Biochemist: The target is 5-formyltetrahydrofolate cyclo-ligase from Pigmentiphaga aceris: MDHSKMEARIASGHSATGTGAAANAGSDDKGVADVGTAAALRPQLRAARTAMSEDQRAQANDRIADYLDDWAVQGLTRPMRKGSAQRVLAAFWPLGPEPDLRDWLMRQSADPELMLALPVVVERDAPLVFKRWWPGAPMRDGAYGIAEPDHDQIVTPDVMLLPALGFTAQADRIGYGGGYYDRTLAGFDVAGRKVQTIAVAYACGLLAEGTHVPAPHDRRVDAVLSETGWTPKMPV

The starting design is a 77-residue minibinder: MSALEELKEYIDKVENEELKKEAKKRYDKIEKDGLDSITLEEIREVFLLFKKIAGKDLTNEQKFRLIDIMQELFPIR

This is the structural model for those sequences.
């Protein structure tokens, strides 16, 4: 199966929705899960992220944590669900050059009103499972060496921080192509579960206006946070 | 160059013959059976093998590139 990849460029024809660098492919295979322009954009987004120096990443992570501190004071003061003693906040451990939220999340573990959680991939192409995390929790190395909770305390997030490789000013998110967060959010919708979503990315992932055409089932997030601030605004 | 082609080039440069043989075995299985046939545990095993091959001497940039290749083949996000 040959897949056309396209960089984000002007639409050059009826079938220009491919995922490769070829802008003029006359036929494509829309059967792949990664439709839209995201697949064509991922190589340049990855390259931009890899080009960040260690110092740039460290400074960006510090800025992101400062914004998250401000958000935690204001955005986590919503009334809890009836019968809940804690709000469930899901975050993520960084994969490769992803934003590193671990120090910030460690500080949040001191808040008795928060229960923290991390994602676990339990099956290829299935929704994520979120397991409770605390300092010293049983952990295993998951895929790609990302530590994940190794126990059975499954929780459902009230607020989810999720990684994004790219994003738009409209809070469209480009993930890594596995669709795990999209499937997870769709499952919450079906279950009637309201979850606040904040994608975390680096500013180099911001796409120029008109560059990205989301796929039909792609989900916008409530906000995107980068080292340059909130897009569109800090969610409350 | 495709992520699968890049992975093959990486394997061809491996100096440790036992690790190279194991990596070729994993690559051949992916090529024969297709990407969709590989289980989560097999993905973990492939990554751990390539991490062992990389040893302690890879730069962060090289490690990030390997992760990018593996994510293109077997996304987990």
């Amino acid at each position: 199966m040959d897949h056309s990849k396209m960089e984000a460029r002007i639409a050059s024809g009826h079938s220009a929705t491919g995922t490769g660098a070829a802008a003029n492919a006359g036929s494509d295979d829309k059967g792949v899960a990664d439709v839209g322009t995201a697949a064509a954009l991922r190589p340049q987004l990855r390259a931009a992220r890899t080009a960040m120096s260690e110092d740039q990443r460290a400074q960006a992570n510090d800025r992101i944590a400062d914004y998250l501190d401000d958000w935690a004071v204001q955005g986590l003061t919503r009334p809890m669900r009836k019968g809940s003693a804690q709000r469930v906040l899901a975050a993520f451990w960084p994969l490769g050059p992803e934003p590193d939220l671990r120090d910030w999340l460690m500080r949040q573990s001191a808040d008795p009103e928060l229960m923290l959680a991390l994602p676990v991939v339990v099956e290829r192409d299935a929704p994520l499972v979120f397991k409770r995390w605390w300092p010293g929790a049983p952990m295993r190395d998951g895929a790609y060496g990302i530590a994940e909770p190794d126990h059975d305390q499954i929780v459902t997030p009230d607020v989810m921080l999720l990684p994004a490789l790219g994003f738009t000013a409209q809070a469209d998110r480009i993930g890594y192509g596995g669709g795990y967060y999209d499937r997870t959010l769709a499952g919450f919708d079906v279950a009637g579960r309201k979850v606040q979503t904040i994608a975390v990315a680096y500013a180099c992932g911001l796409l120029a206006e008109g560059t990205h055409v989301p796929a039909p089932h792609d989900r916008r997030v409530d906000a995107v946070l980068s080292e340059t601030g909130w897009t569109p605004k800090m969610p409350v | 160059m495709s992520a699968l082609e890049e992975l093959k080039e990486y394997i061809d440069k491996v100096e440790n013959e036992e690790l190279k043989k194991e990596a070729k075995k994993r690559y051949d299985k992916i090529e024969k059976d297709g990407l969709d046939s590989i289980t989560l545990e097999e993905i973990r095993e492939v990554f751990l093998l390539f991490k062992k091959i990389a040893g302690k001497d890879l730069t962060n940039e090289q490690k990030f590139r390997l992760i990018d290749i593996m994510q293109e083949l077997f996304p987990i996000r």

How does it sit?

Structural biologist: Structures and outcomes here all come from prediction, with no lab measurement behind them. The binder's helix 3 lies against target loops around V121 and Y144. Helix 4 faces the target's R46, E54, R57 and L95 to P97, and the tail, P75 to R77, reaches the target's Y176 to G179.

Biochemist: What does the first round, I76P, do to that tail?

Structural biologist: I76 packs against the target's L95, Y144 and I146. The mutation is computed to be favorable, and this design becomes the template. Proline trades I146 for Y176 and adds a backbone hydrogen bond with the target's G178. Its ring may hold the tail in a shape that fits.

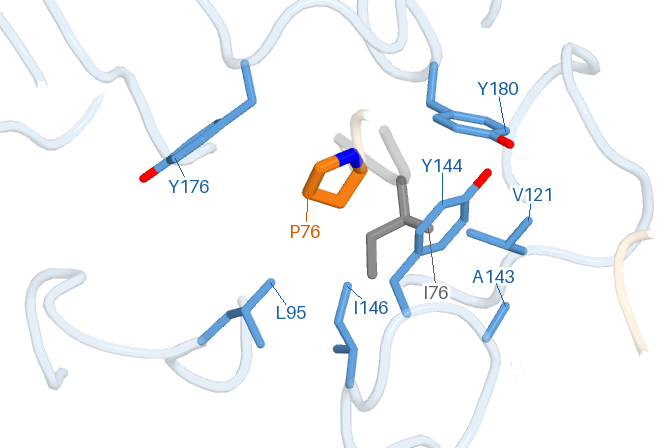
I76P near the target's L95, Y144 and Y176, with the old side chain gray, the new one orange and target residues blue. Each close-up shows one of several predicted models, with close polar atoms joined by dashes; only those that persist from model to model count as bonds in the text.

Biochemist: What about I43K/P75M?

Structural biologist: I43, in helix 3, rests on the target's R124 and Y144, and P75 on its G177. Predicted affinity is far lower, with no reliable placement of the binder. Lysine might be repelled by R124, or methionine might loosen the tail.

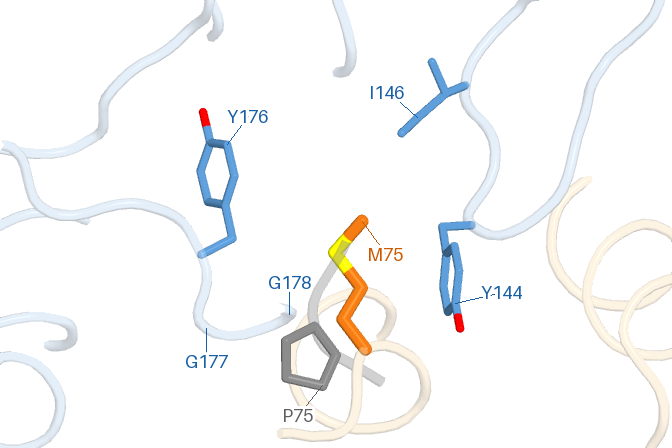
P75M with the target's Y144, Y176, G177 and G178.

Biochemist: And M70L/R77Y?

Structural biologist: M70, in helix 4, has no consistent partner. R77 forms a salt bridge with the target's E98, hydrogen-bonds to W93's backbone and touches I146, P163, Y176 and Y181. The pair is a predicted gain, and both mutations join the template. Y77 gives up the E98 and W93 interactions but extends the packing to P119 and L128, while L70 stays clear of the target. An aromatic ring plausibly suits this largely nonpolar pocket, though neither mutation is tried alone.

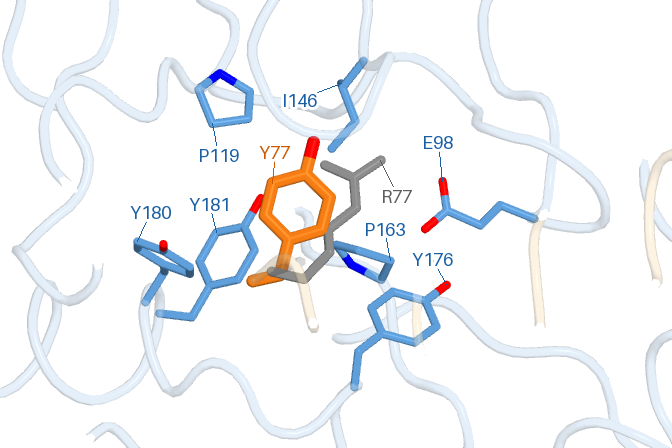
R77Y among the target's E98, P119, I146, P163, Y176 and Y181.

Biochemist: How does F64P fare in helix 4?

Structural biologist: F64 lies across the target's R57, G96 and P97. The change is expected to reduce affinity. Proline touches only T50, and the binder loses polar links from N60 to the target's E54 and from D68 and Q71 to its R46. Besides removing a broad ring, proline probably distorts the helix.

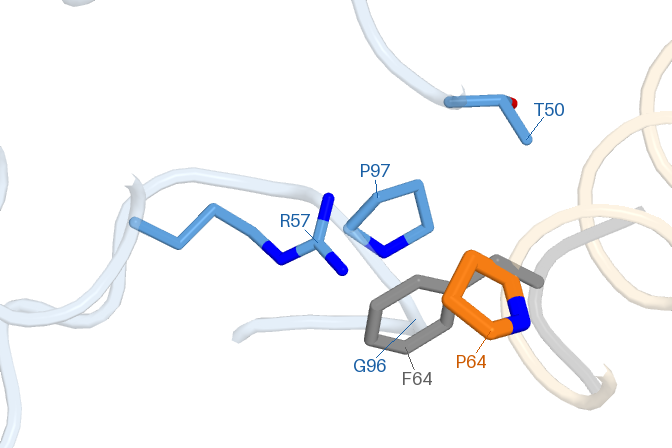
F64P beside the target's T50, R57, G96 and P97.

Biochemist: Next comes F47I/Y77N.

Structural biologist: F47, in helix 3, contacts the target's Y144 and G145, while Y77 occupies the pocket by P163. This is a large predicted loss, and the model cannot settle on a binding arrangement. Removing two aromatic rings likely costs too much packing, but their shares can't be separated.

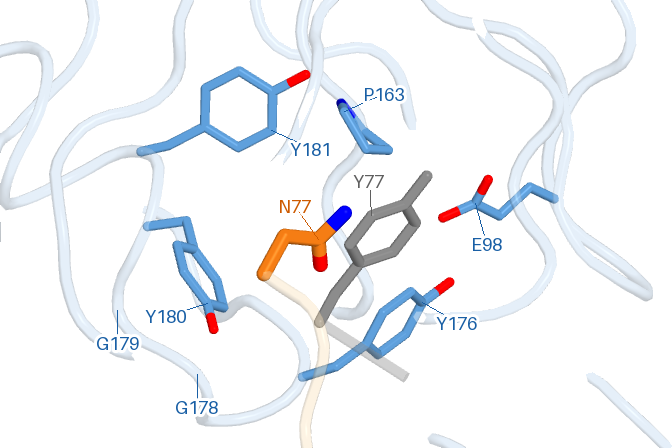
Y77N near the target's P163, Y176, Y180 and Y181.

Biochemist: What happens with E41D/F47L?

Structural biologist: E41, also in helix 3, only grazes the target's R140, and F47 sits against Y144 and G145. The combination is computed to be strongly unfavorable. D41 finds no lasting partner, and L47 keeps only Y144. The binder shifts, breaking R44's contacts with the target's R140 and D141 and D68's salt bridge to R46. Leucine may replace the flat ring poorly, though aspartate could also weaken the helix.

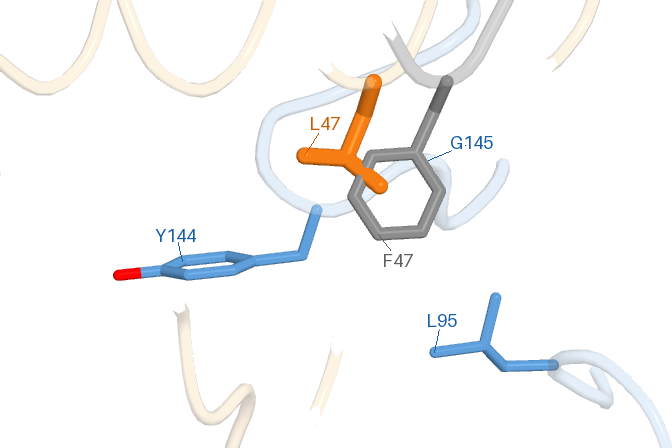
F47L with the target's L95, Y144 and G145.

Biochemist: And E31K, a charge reversal?

Structural biologist: E31 is in helix 2, with no regular target contact. Predicted affinity is essentially unchanged, so the template stays. Lysine makes no steady contact either, which probably explains the indifference to charge.

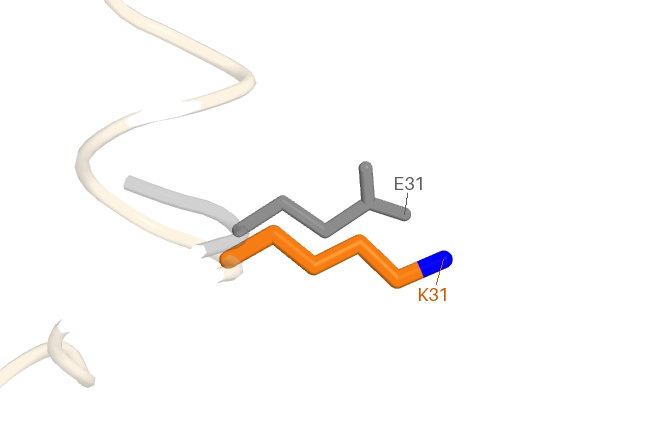
E31K, with no target residue close enough to draw.

Biochemist: What does I67W/Y77V do?

Structural biologist: I67, in helix 4, meets the target's L95 and G96, and Y77 spans the pocket from P119 to Y181. Together the mutations are expected to reduce affinity. Tryptophan finds no additional partners, and valine touches just I146, Y180 and Y181. Valine may be too short for the pocket, although tryptophan's bulk could contribute.

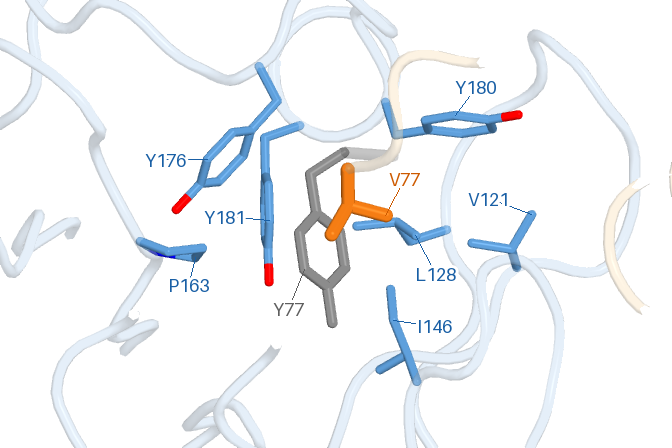
Y77V among the target's L128, I146, P163, Y180 and Y181.

Biochemist: How about D36V/L40Y?

Structural biologist: D36, in a loop, brushes the target's K5 and R124. L40, in helix 3, nestles among its V121, V122, E123, A143 and Y144. Predicted affinity is much lower. V36 makes a backbone hydrogen bond to R124, and Y40 hydrogen-bonds to R140 and V121's backbone but loses V122 and Y144. The new bonds may not repay the loss of leucine's close fit.

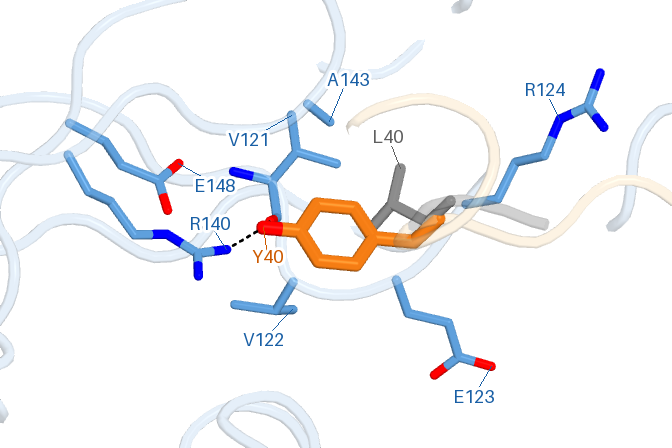
L40Y beside the target's V121, V122, E123, R140 and A143.

Biochemist: And D36S on its own?

Structural biologist: That replaces the same aspartate at the fringe of the target's K5 and R124. It is computed to be neutral and isn't kept. Serine just skims R124. The charge seems dispensable, which casts suspicion on L40Y in the previous round without clearing valine.

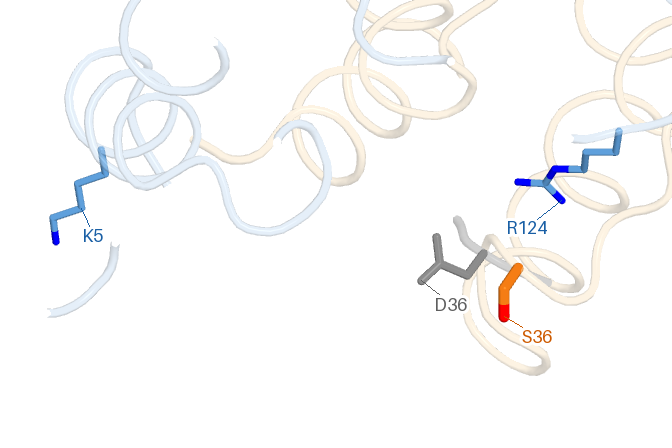
D36S near the target's K5 and R124.

Biochemist: What comes of E61R/R65K?

Structural biologist: Both helix 4 residues make only glancing contact with the target's T50. Predicted affinity stays about level, and the template stands. R61 and K65 remain marginal, with R61 also grazing A51, so they probably lie too far out to matter.

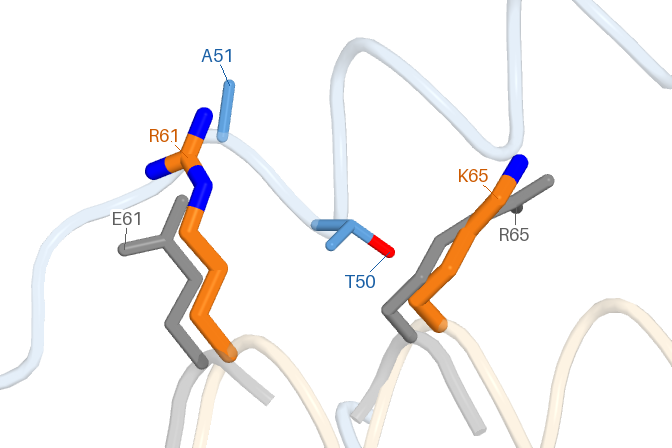
E61R/R65K with the target's T50 and A51.

Biochemist: Further along that helix, what about D68N/Q71T?

Structural biologist: D68 forms salt bridges with the target's R46 and R49 and a hydrogen bond with T50, while Q71 hydrogen-bonds to R46. The pair is expected to enhance affinity, and both enter the template. The salt bridges go, but N68 and T71 hydrogen-bond to R46, and N68 keeps T50. The binder shifts, returning P76 to the target's L95. Better seating may outweigh the lost charge, though the contacts don't establish that or single out either mutation.

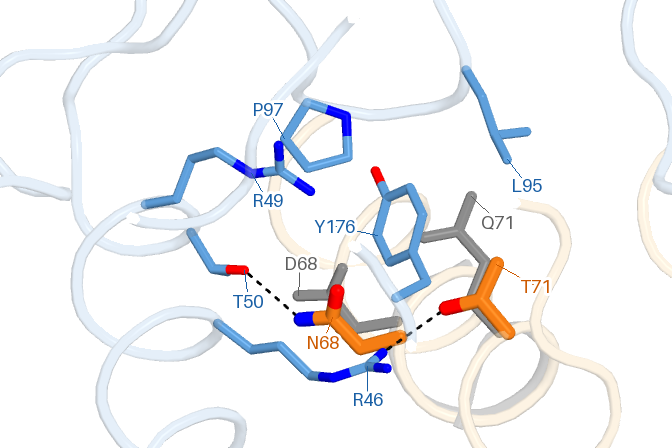
D68N/Q71T near the target's R46, R49, T50 and L95.

Biochemist: Back at the tail, what does F74Y/P76D do?

Structural biologist: F74 leans on the target's Y144, and P76 on L95, Y144 and Y176. The result is a large predicted loss, with no dependable model of the complex. Aspartate would put charge into a nonpolar patch and free the backbone, and the added hydroxyl at 74 may also fit badly.

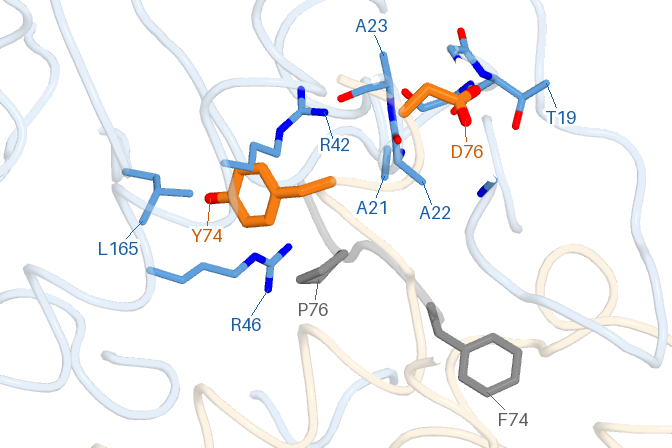
F74Y/P76D, with the variant laid onto the earlier design's pose, and target residues including R42, R46 and L165.

Biochemist: And D36E/N68F?

Structural biologist: D36 hardly reaches the target's R124, while N68 hydrogen-bonds to R46 and T50. There is no appreciable predicted change, so neither is carried forward. E36 approaches the like-charged D125 of the target. F68 packs against R46, R49, P97, L165 and Y176, but the hydrogen bonds from binder positions 68 and 71 disappear. Gains and losses may cancel.

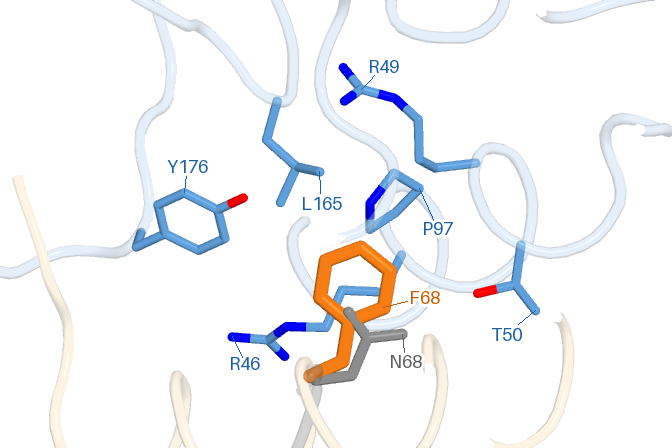
N68F among the target's R46, R49, P97, L165 and Y176.

Biochemist: What about I43T/P76A?

Structural biologist: I43 covers the target's R124 and Y144, and P76 touches L95, Y144 and Y176. This is computed to be unfavorable. T43 hydrogen-bonds to R124, and A76 bonds to G178's backbone but loses L95. The binder moves, and its L35 lets go of R124. Smaller side chains and a looser tail may both contribute.

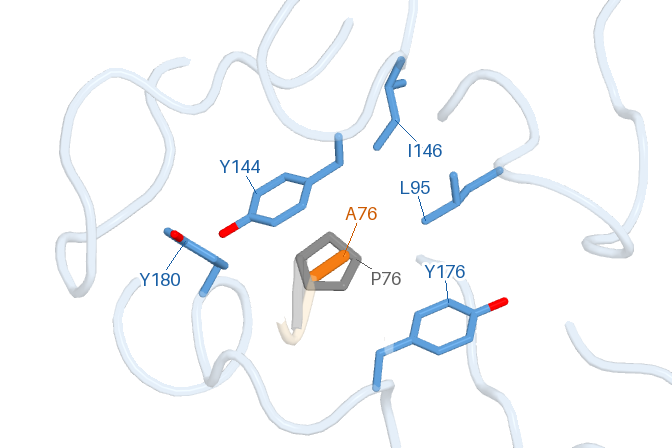
P76A with the target's L95, Y144 and Y176.

Biochemist: How does K32R/Y77E turn out?

Structural biologist: K32, in helix 2, has no stable target contact. Y77 now packs against the target's I146, P163 and Y181. Predicted affinity is far lower. R32 stays out of contact, while E77 lands near the target's E98 and the binder shifts. Repulsion and the missing ring are the likeliest causes.

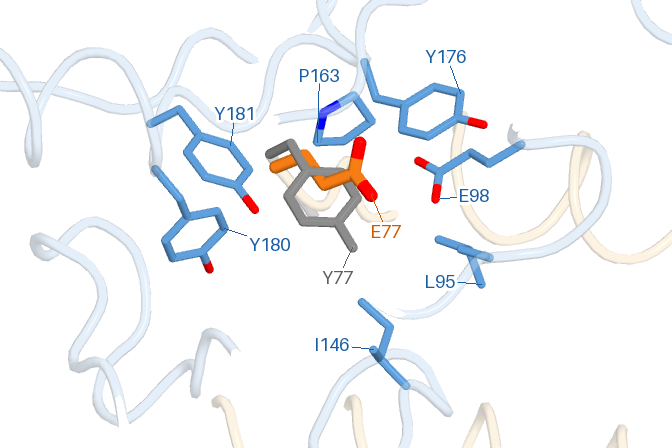
Y77E near the target's E98, P163, Y176 and Y181.

Biochemist: And R44L/K51N in helix 3?

Structural biologist: R44 hydrogen-bonds to the backbone of the target's D141 and lies along G142 and A143, close to the like-charged R140. K51 forms a salt bridge with D141. The pair is a predicted loss. L44 merely packs on D141 and G142, N51 has no steady partner, and the binder repositions. Losing both polar links probably outweighs any relief from repulsion.

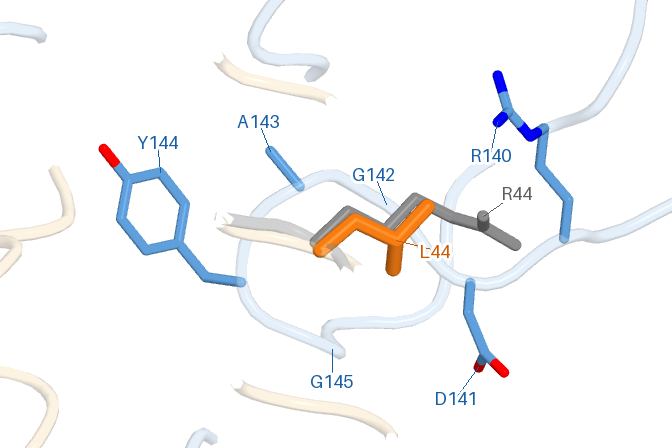
R44L beside the target's R140, D141, G142 and A143.

Biochemist: Which design comes out best overall?

Structural biologist: The one carrying D68N/M70L/Q71T/I76P/R77Y, with a confidently modelled interface and predicted affinity far above the starting design's: MSALEELKEYIDKVENEELKKEAKKRYDKIEKDGLDSITLEEIREVFLLFKKIAGKDLTNEQKFRLINILTELFPPY

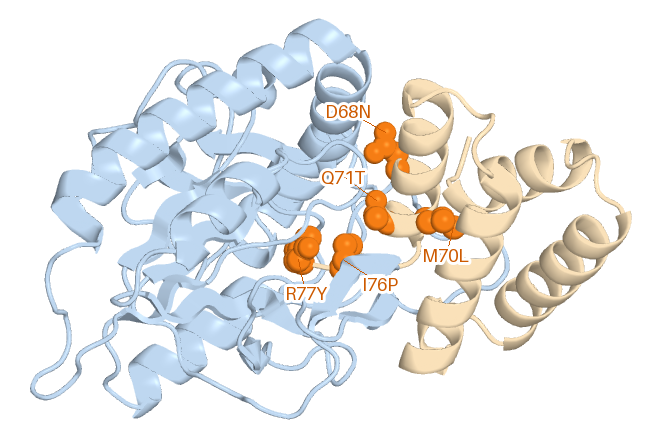
The final complex, with the target pale blue, the binder pale orange and side chains that differ from the start as orange spheres.

Biochemist: So what does this target want from a binder?

Structural biologist: The predictions favor a rigid tail, with proline at 76 against the target's L95, Y144 and Y176, and tyrosine at 77 by its I146, P163 and Y181. They favor keeping the binder's nonpolar L40, I43, F47 and F74 around the target's Y144, and R44 and K51 reaching its D141. In helix 4, they favor F64 over the target's G96 and P97, with N68 and T71 facing R46, where salt bridges appear unnecessary. Binder positions 31, 61 and 65 seem tolerant, and 36 accepts serine.

The predictions argue against proline at 64, acidic residues at 76 or 77, small side chains at 77, tyrosine at 40 and losing the ring at 47. Most of those preferences are inferred from paired mutations, so the evidence is clearest for P76 and F64.